# Interface edits in a nanobody modelled against DOPA 4,5-dioxygenase

The target was a bacterial DOPA 4,5-dioxygenase.

Target sequence: MMKEDTINIVGFHAHIYFDADNRDAAARVREGLTQFEVQLGRWHDKPIGPHPQAMYQVAFLPDQFGKVVPWLMLNREGLDILIHPETGDDVADHTKHSLWLGEKLELNVEFLRPRTANASLRSIRAQGEGVTPE

Starting nanobody sequence: QVQLQESGGGLVQPGGSLRLSCAASGFNIILLLMSWVRQAPGEGREWVSFIKVVVDEKYYADSVKGRFTIARDNVKNTLYLLMDSLKSDDTAVYYCAKAESWYEYDRPDYWGQGTQVTVSS

All structures and effects on binding were computed rather than measured, and are at best reasonable guesses.

## CDR3 and CDR2 contacts

Given Y105W, the first candidate was expected to roughly equal the starting design in binding the target. Binder Tyr105, in CDR3, had only grazed target Ser120 and Ile124, whereas the larger tryptophan rested against Leu121 in a target helix. The binder shifted, bringing its Tyr103 against target Leu112 but breaking the salt bridge from its Lys52 to target Glu86. Gains and losses may have cancelled, and the starting sequence remained the working design.

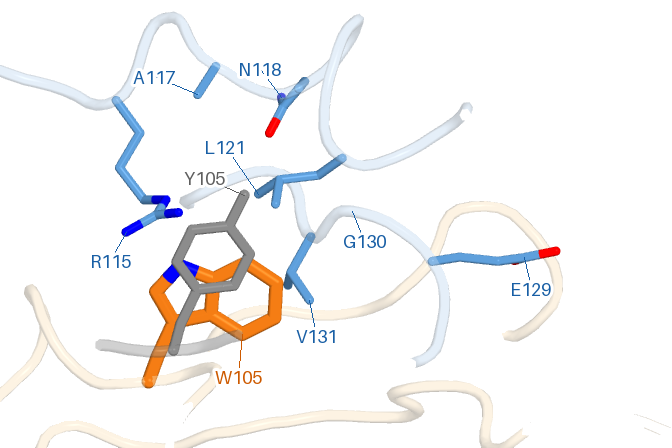
Y105W near target Ala117, Asn118 and Leu121, with the old side chain in gray, the new one in orange and target residues in blue. Here and below, any dashes link polar atoms that lie close in one sampled model; some don't hold up in repeat predictions, and the text doesn't count them.

The V55H+E100Y candidate was predicted to be about as able to bind as the working design. In CDR2, His55 extended the valine's contact with target Gly88 to Val10, Glu86 and Thr87, and hydrogen-bonded to the Gly88 backbone. In CDR3, Tyr100 reached target Leu40 but gave up the glutamate's bonds to Arg42 and His44. Binder Glu104 also lost its salt bridge to target Arg42, so added packing seemed to come at the cost of charge pairing. Neither edit was kept.

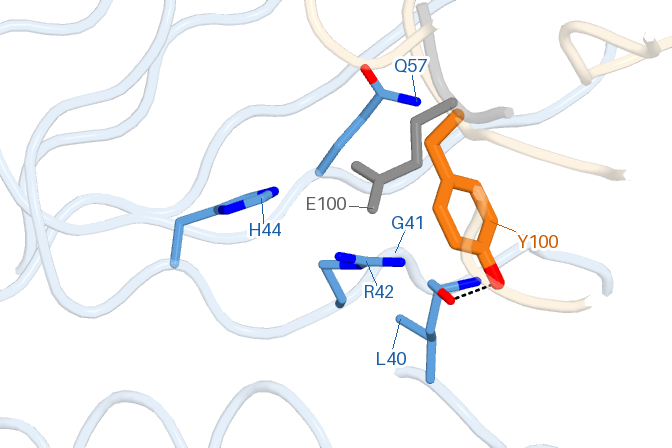
E100Y beside target Leu40, Gly41, Arg42, His44 and Gln57.

Y110S left predicted binding essentially unchanged. Binder Tyr110 had lain against target Val131, while the small serine found no lasting partner. That ring contact apparently contributed little, and the edit was set aside.

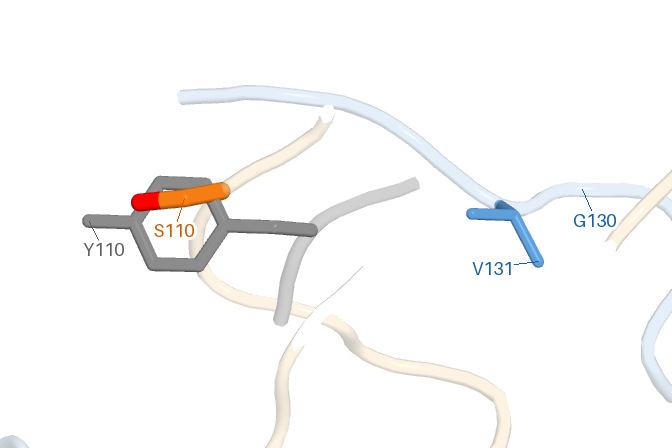
Y110S beside target Gly130 and Val131.

After K52R+V54A, the computed affinity was higher, and this candidate became the working design. Binder Arg52 formed salt bridges with target Glu86 and Asp90, as the lysine had, while Ala54 only brushed target Val10 and Glu86, where the valine had packed. The binder also shifted. Arginine's broad charged group may have suited the acidic patch, or the smaller alanine may have eased the fit, but the effects could not be separated.

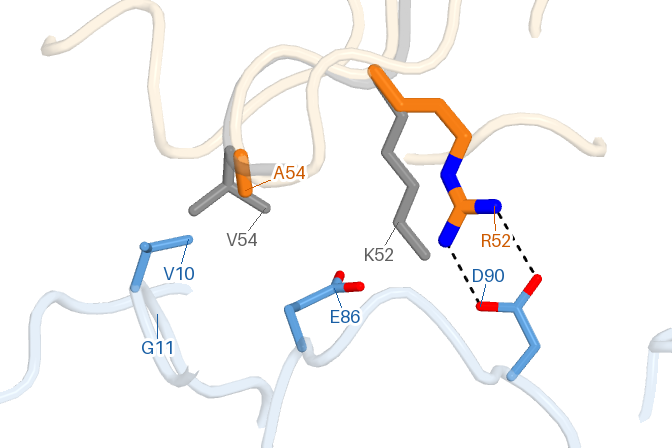
K52R+V54A with target Val10, Gly11, Glu86 and Asp90.

## CDR1 and the target's charged patches

After L31I+R52K, the binder was expected to bind more loosely, and both edits were dropped. In CDR1, Ile31 preserved the leucine's packing against target Ala59, Phe60 and Leu61 and added a backbone hydrogen bond to target His13. In the shifted complex, binder Lys52 paired with target Asp90 but no longer with Glu86. This was consistent with a preference for arginine, although the branched isoleucine could also have been responsible.

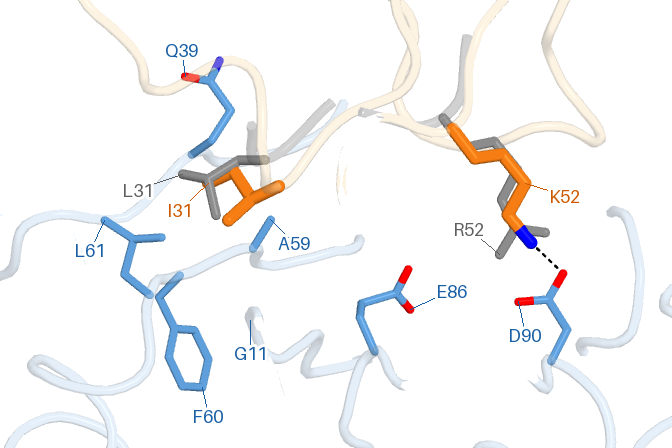
L31I+R52K with target Ala59, Phe60, Leu61, Glu86 and Asp90.

Given R52Y+Y103D, the candidate was expected to fall far short of the working design and was discarded. It could not be placed reliably on the target, so its contacts were unknown. The edits removed both the positive charge facing target Glu86 and Asp90 and the ring that had covered target Gly49 and Pro50 and hydrogen-bonded to His51. Either loss could have mattered, as could the added negative charge.

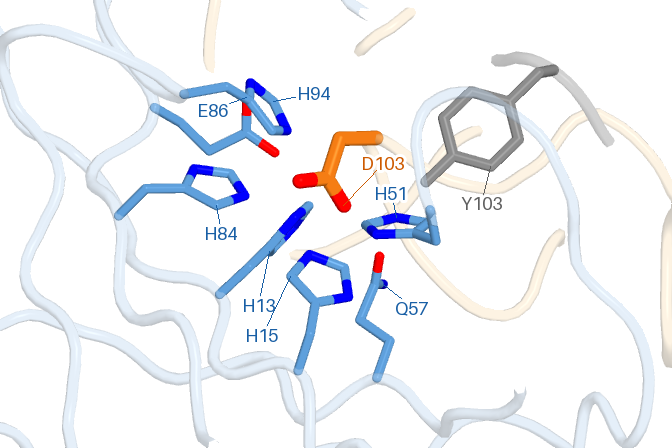
Y103D, with the candidate laid onto the earlier design's pose, near target His13, His15, His51 and Glu86.

The L32H+P108K candidate was predicted to be less able to bind and was not kept. Binder His32 lay against target Gln39 much as the leucine had. Binder Lys108 lost the proline's packing on target Val131 and only skimmed Arg42 and Glu134, while the backbone of neighbouring binder Arg107 lost its hydrogen bond to target Arg42. The rigid proline may have held CDR3 in a shape that allowed this bond.

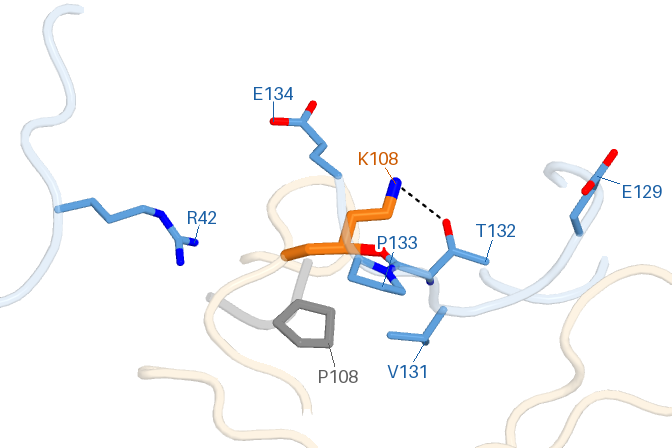
P108K near target Arg42, Val131 and Glu134.

V55Y+D109Y weakened modelled binding, so the working design stood. Binder Tyr55 hydrogen-bonded to target Glu86 and spread over Thr87 as well as Gly88, and binder Tyr109 packed against target Arg42, which the aspartate had hardly reached. However, the binder moved, and its Arg107 again lost the backbone bond to Arg42. That movement, or the removal of a negative charge near the target arginine, may have outweighed the extra packing.

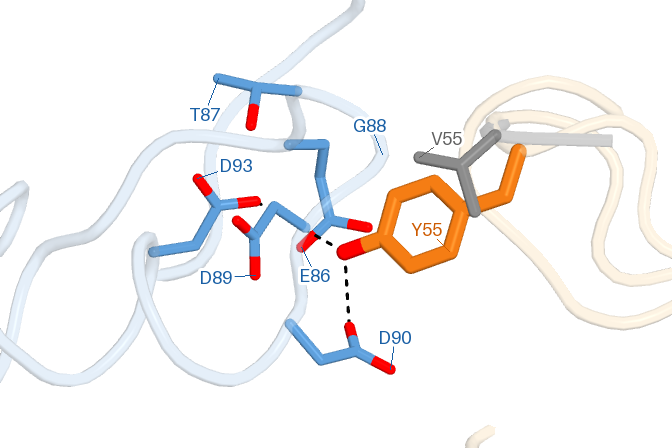
V55Y beside target Glu86, Thr87 and Gly88.

After L31H+E104L, the computed affinity was about the same, and neither edit was retained. Binder His31 kept the leucine's contacts and added target Gln39. Binder Leu104 still lay against target Ile48 but could not make the glutamate's hydrogen bond to His44. As the complex shifted, binder Glu100 and Arg107 lost polar links to target Arg42, perhaps offset by new packing such as that of binder Ile30 on target Leu61.

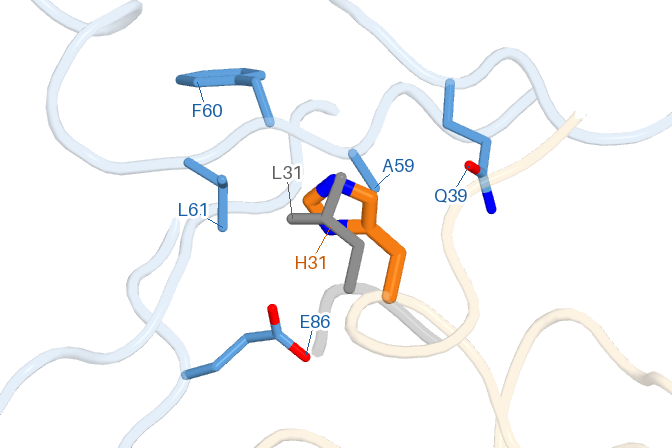
L31H beside target Gln39, Ala59, Phe60 and Leu61.

## Around target Gln39 and Arg42

After E100D, the binder was predicted to bind more tightly, and the edit entered the working design. Binder Asp100 kept the packing on target Gly41, the hydrogen bond to the Arg42 backbone and its own backbone bond to target Gln57. It lost the glutamate's salt bridge to Arg42 and hydrogen bond to His44, so the contacts did not explain the gain. A shorter, less flexible side chain may simply have fitted more easily.

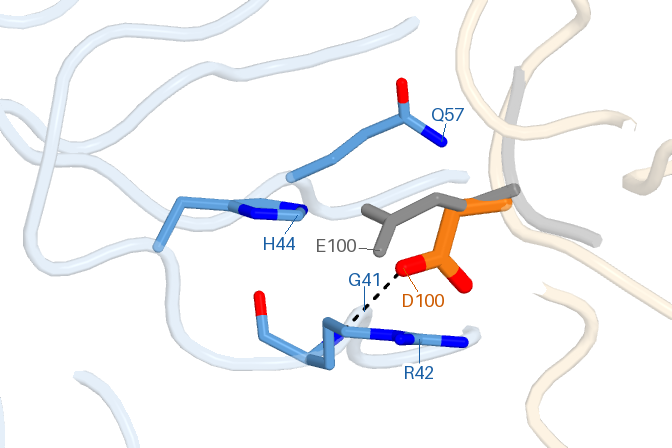
E100D with target Gly41, Arg42, His44 and Gln57.

Given L32I+D109K, the candidate was expected to bind far less well than the working design and was rejected. Binder Ile32 largely withdrew from target Gln39. Binder Lys109 replaced an acid near target Arg42 with a positive charge close to target Arg30. Repulsion was a plausible cause, although the poorer CDR1 contact could have contributed.

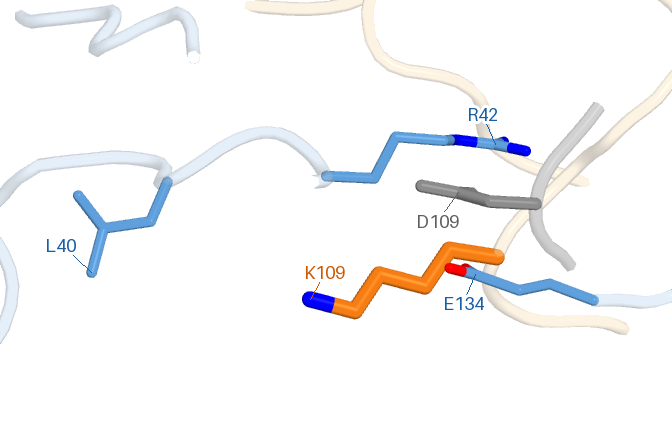
D109K near target Leu40, Arg42 and Glu134.

The R107N candidate was modelled as about equally able to bind and was not adopted. Although the binder shifted, its residue 107 still hydrogen-bonded to target Arg42 through the main chain. Such a bond needs no particular side chain, which probably explained the tolerance.

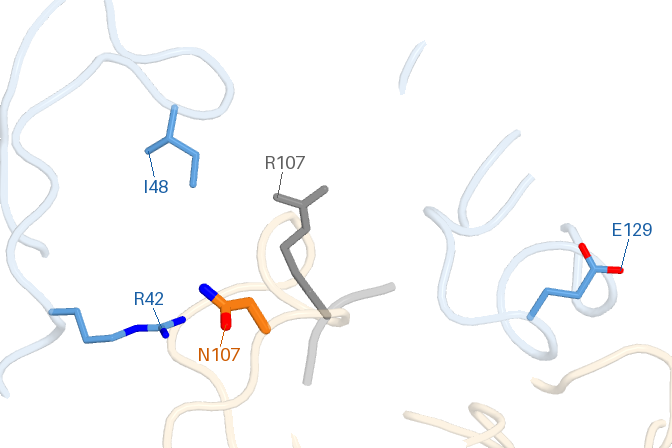
R107N near target Arg42, Ile48 and Glu129.

D106E+D109Y greatly weakened predicted binding and was discarded. Binder Glu106 made only glancing contact with target Ile124, as the aspartate had, and with Arg125 and Ala126. Binder Tyr109 sat loosely by target Leu40, Arg42 and Val131. These faint contacts did not explain so large a drop. Every candidate lacking Asp109 had fared worse, suggesting that its charge mattered, but each had also carried another edit.

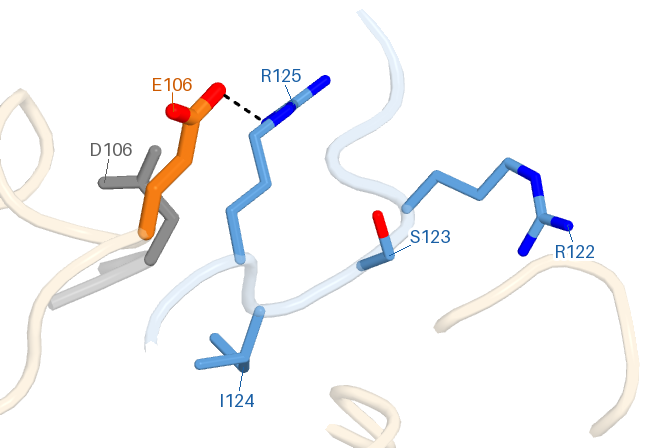
D106E near target Arg122, Ser123, Ile124 and Arg125.

After L32S+E57Q, the computed affinity was higher, and both edits were carried forward. Binder Ser32 replaced nonpolar packing against target Gln39 with a hydrogen bond. Binder Gln57 bonded to the backbone of target Gly88, which the glutamate had scarcely touched. Elsewhere, binder Asn28 and Leu31 engaged target Gln39, and binder Asp109 formed a salt bridge with target Arg42. A small hydroxyl plausibly suited the Gln39 amide, and a neutral side chain the acidic surroundings of Gly88, but neither edit was tested alone.

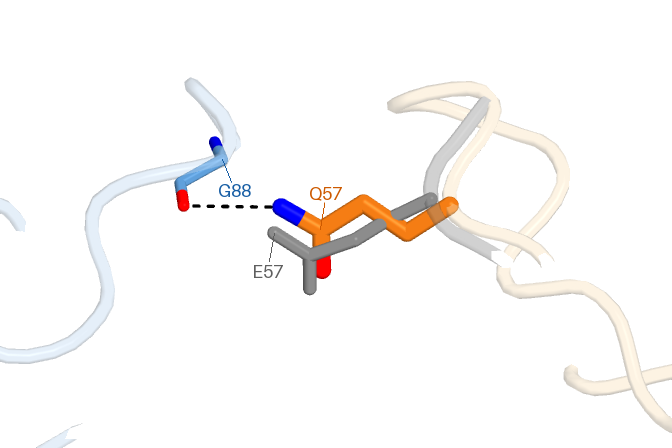
E57Q beside target Gly88.

## The aromatic residues of CDR3

After Y103P, the binder was expected to bind more loosely, so the tyrosine stayed. Its ring had lain against target Ile48, Gly49, Pro50 and Phe111, with a hydrogen bond to His51, whereas proline met only target Ile124. The binder shifted, its Trp102 lost target Asp90 and Phe111, and its Glu104 lost the bond to target His44. Tyr103 therefore appeared both to fill this site and to help position its neighbours, though proline's backbone constraint may have added to the cost.

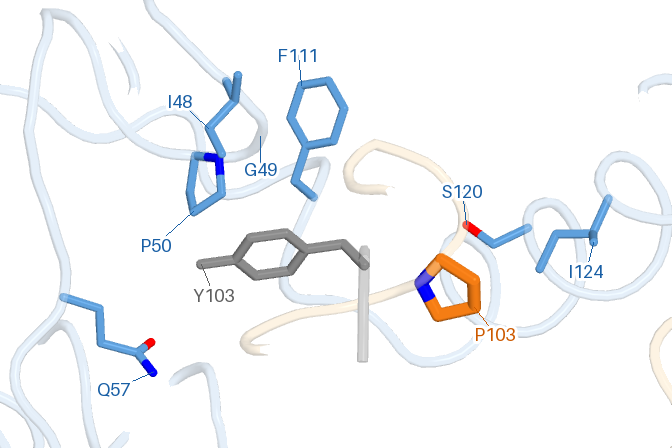
Y103P with target Ile48, Gly49, Pro50, Phe111 and Ile124.

The V55T+W102M candidate was predicted to be less able to bind and was not kept. Binder Thr55 retained the valine's contacts with target Glu86 and Gly88 but lost Thr87. Binder Trp102 had hydrogen-bonded to target Asp90 while lying against Phe111, Ala117 and Leu121, and methionine held no stable contact in its place. Binder Tyr103 and Tyr105 also lost packing as the complex shifted. Loss of the indole, which combines a broad surface with a hydrogen-bond donor, seemed the likelier cause but was not isolated.

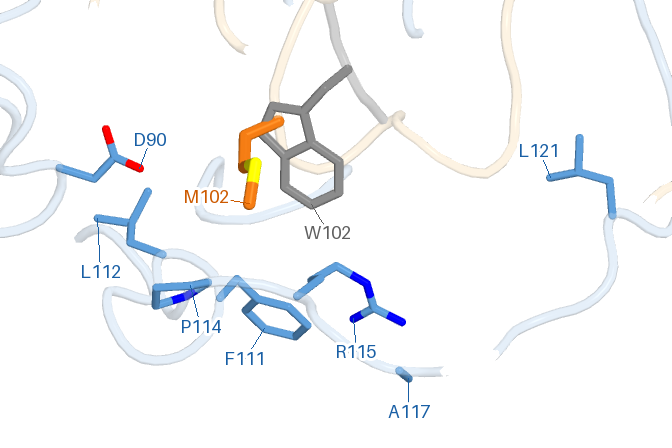
W102M with target Asp90, Phe111, Ala117 and Leu121.

## The interface as a whole

The best design carried K52R+V54A+E100D+L32S+E57Q. It was predicted to bind far better than the starting nanobody, and its interface was modelled with confidence.

Final sequence: QVQLQESGGGLVQPGGSLRLSCAASGFNIILSLMSWVRQAPGEGREWVSFIRVAVDQKYYADSVKGRFTIARDNVKNTLYLLMDSLKSDDTAVYYCAKADSWYEYDRPDYWGQGTQVTVSS

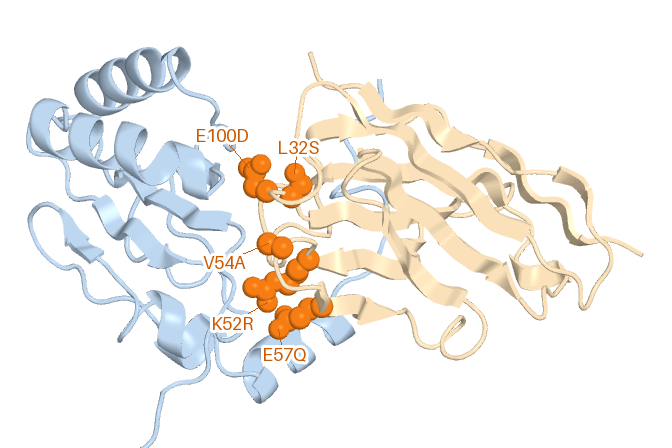
The whole final complex, with the target in pale blue, the binder in pale orange and side chains that differ from the start as orange spheres.

The predictions favored an aromatic centre in CDR3, with Trp102 linking target Asp90 to the helical surface at Phe111 and Leu121, and Tyr103 covering the target loop from Ile48 to His51. Around this centre they favored complementary charges: binder Arg52 facing target Asp90, and binder Glu104 and Asp109 facing target Arg42. At binder position 100, the short aspartate was preferred to glutamate, the only gain traced to a single edit.

In the other loops, the favored design placed the nonpolar Leu31 against target residues Ala59 to Leu61, and the compact Ala54 and Val55 by target Glu86. Neutral hydrogen-bonding side chains at binder positions 32 and 57 met target Gln39 and Gly88, respectively.

The predictions argued against proline at binder position 103 and, from paired edits only, against removing Arg52, Trp102, Pro108 or Asp109, or placing a positive charge near target Arg30. Larger rings at binder positions 55, 100, 105 and 109 brought no predicted gain in the combinations tried. Matched charges and well-placed hydrogen bonds around the existing aromatic centre appeared to suit this target better than added bulk.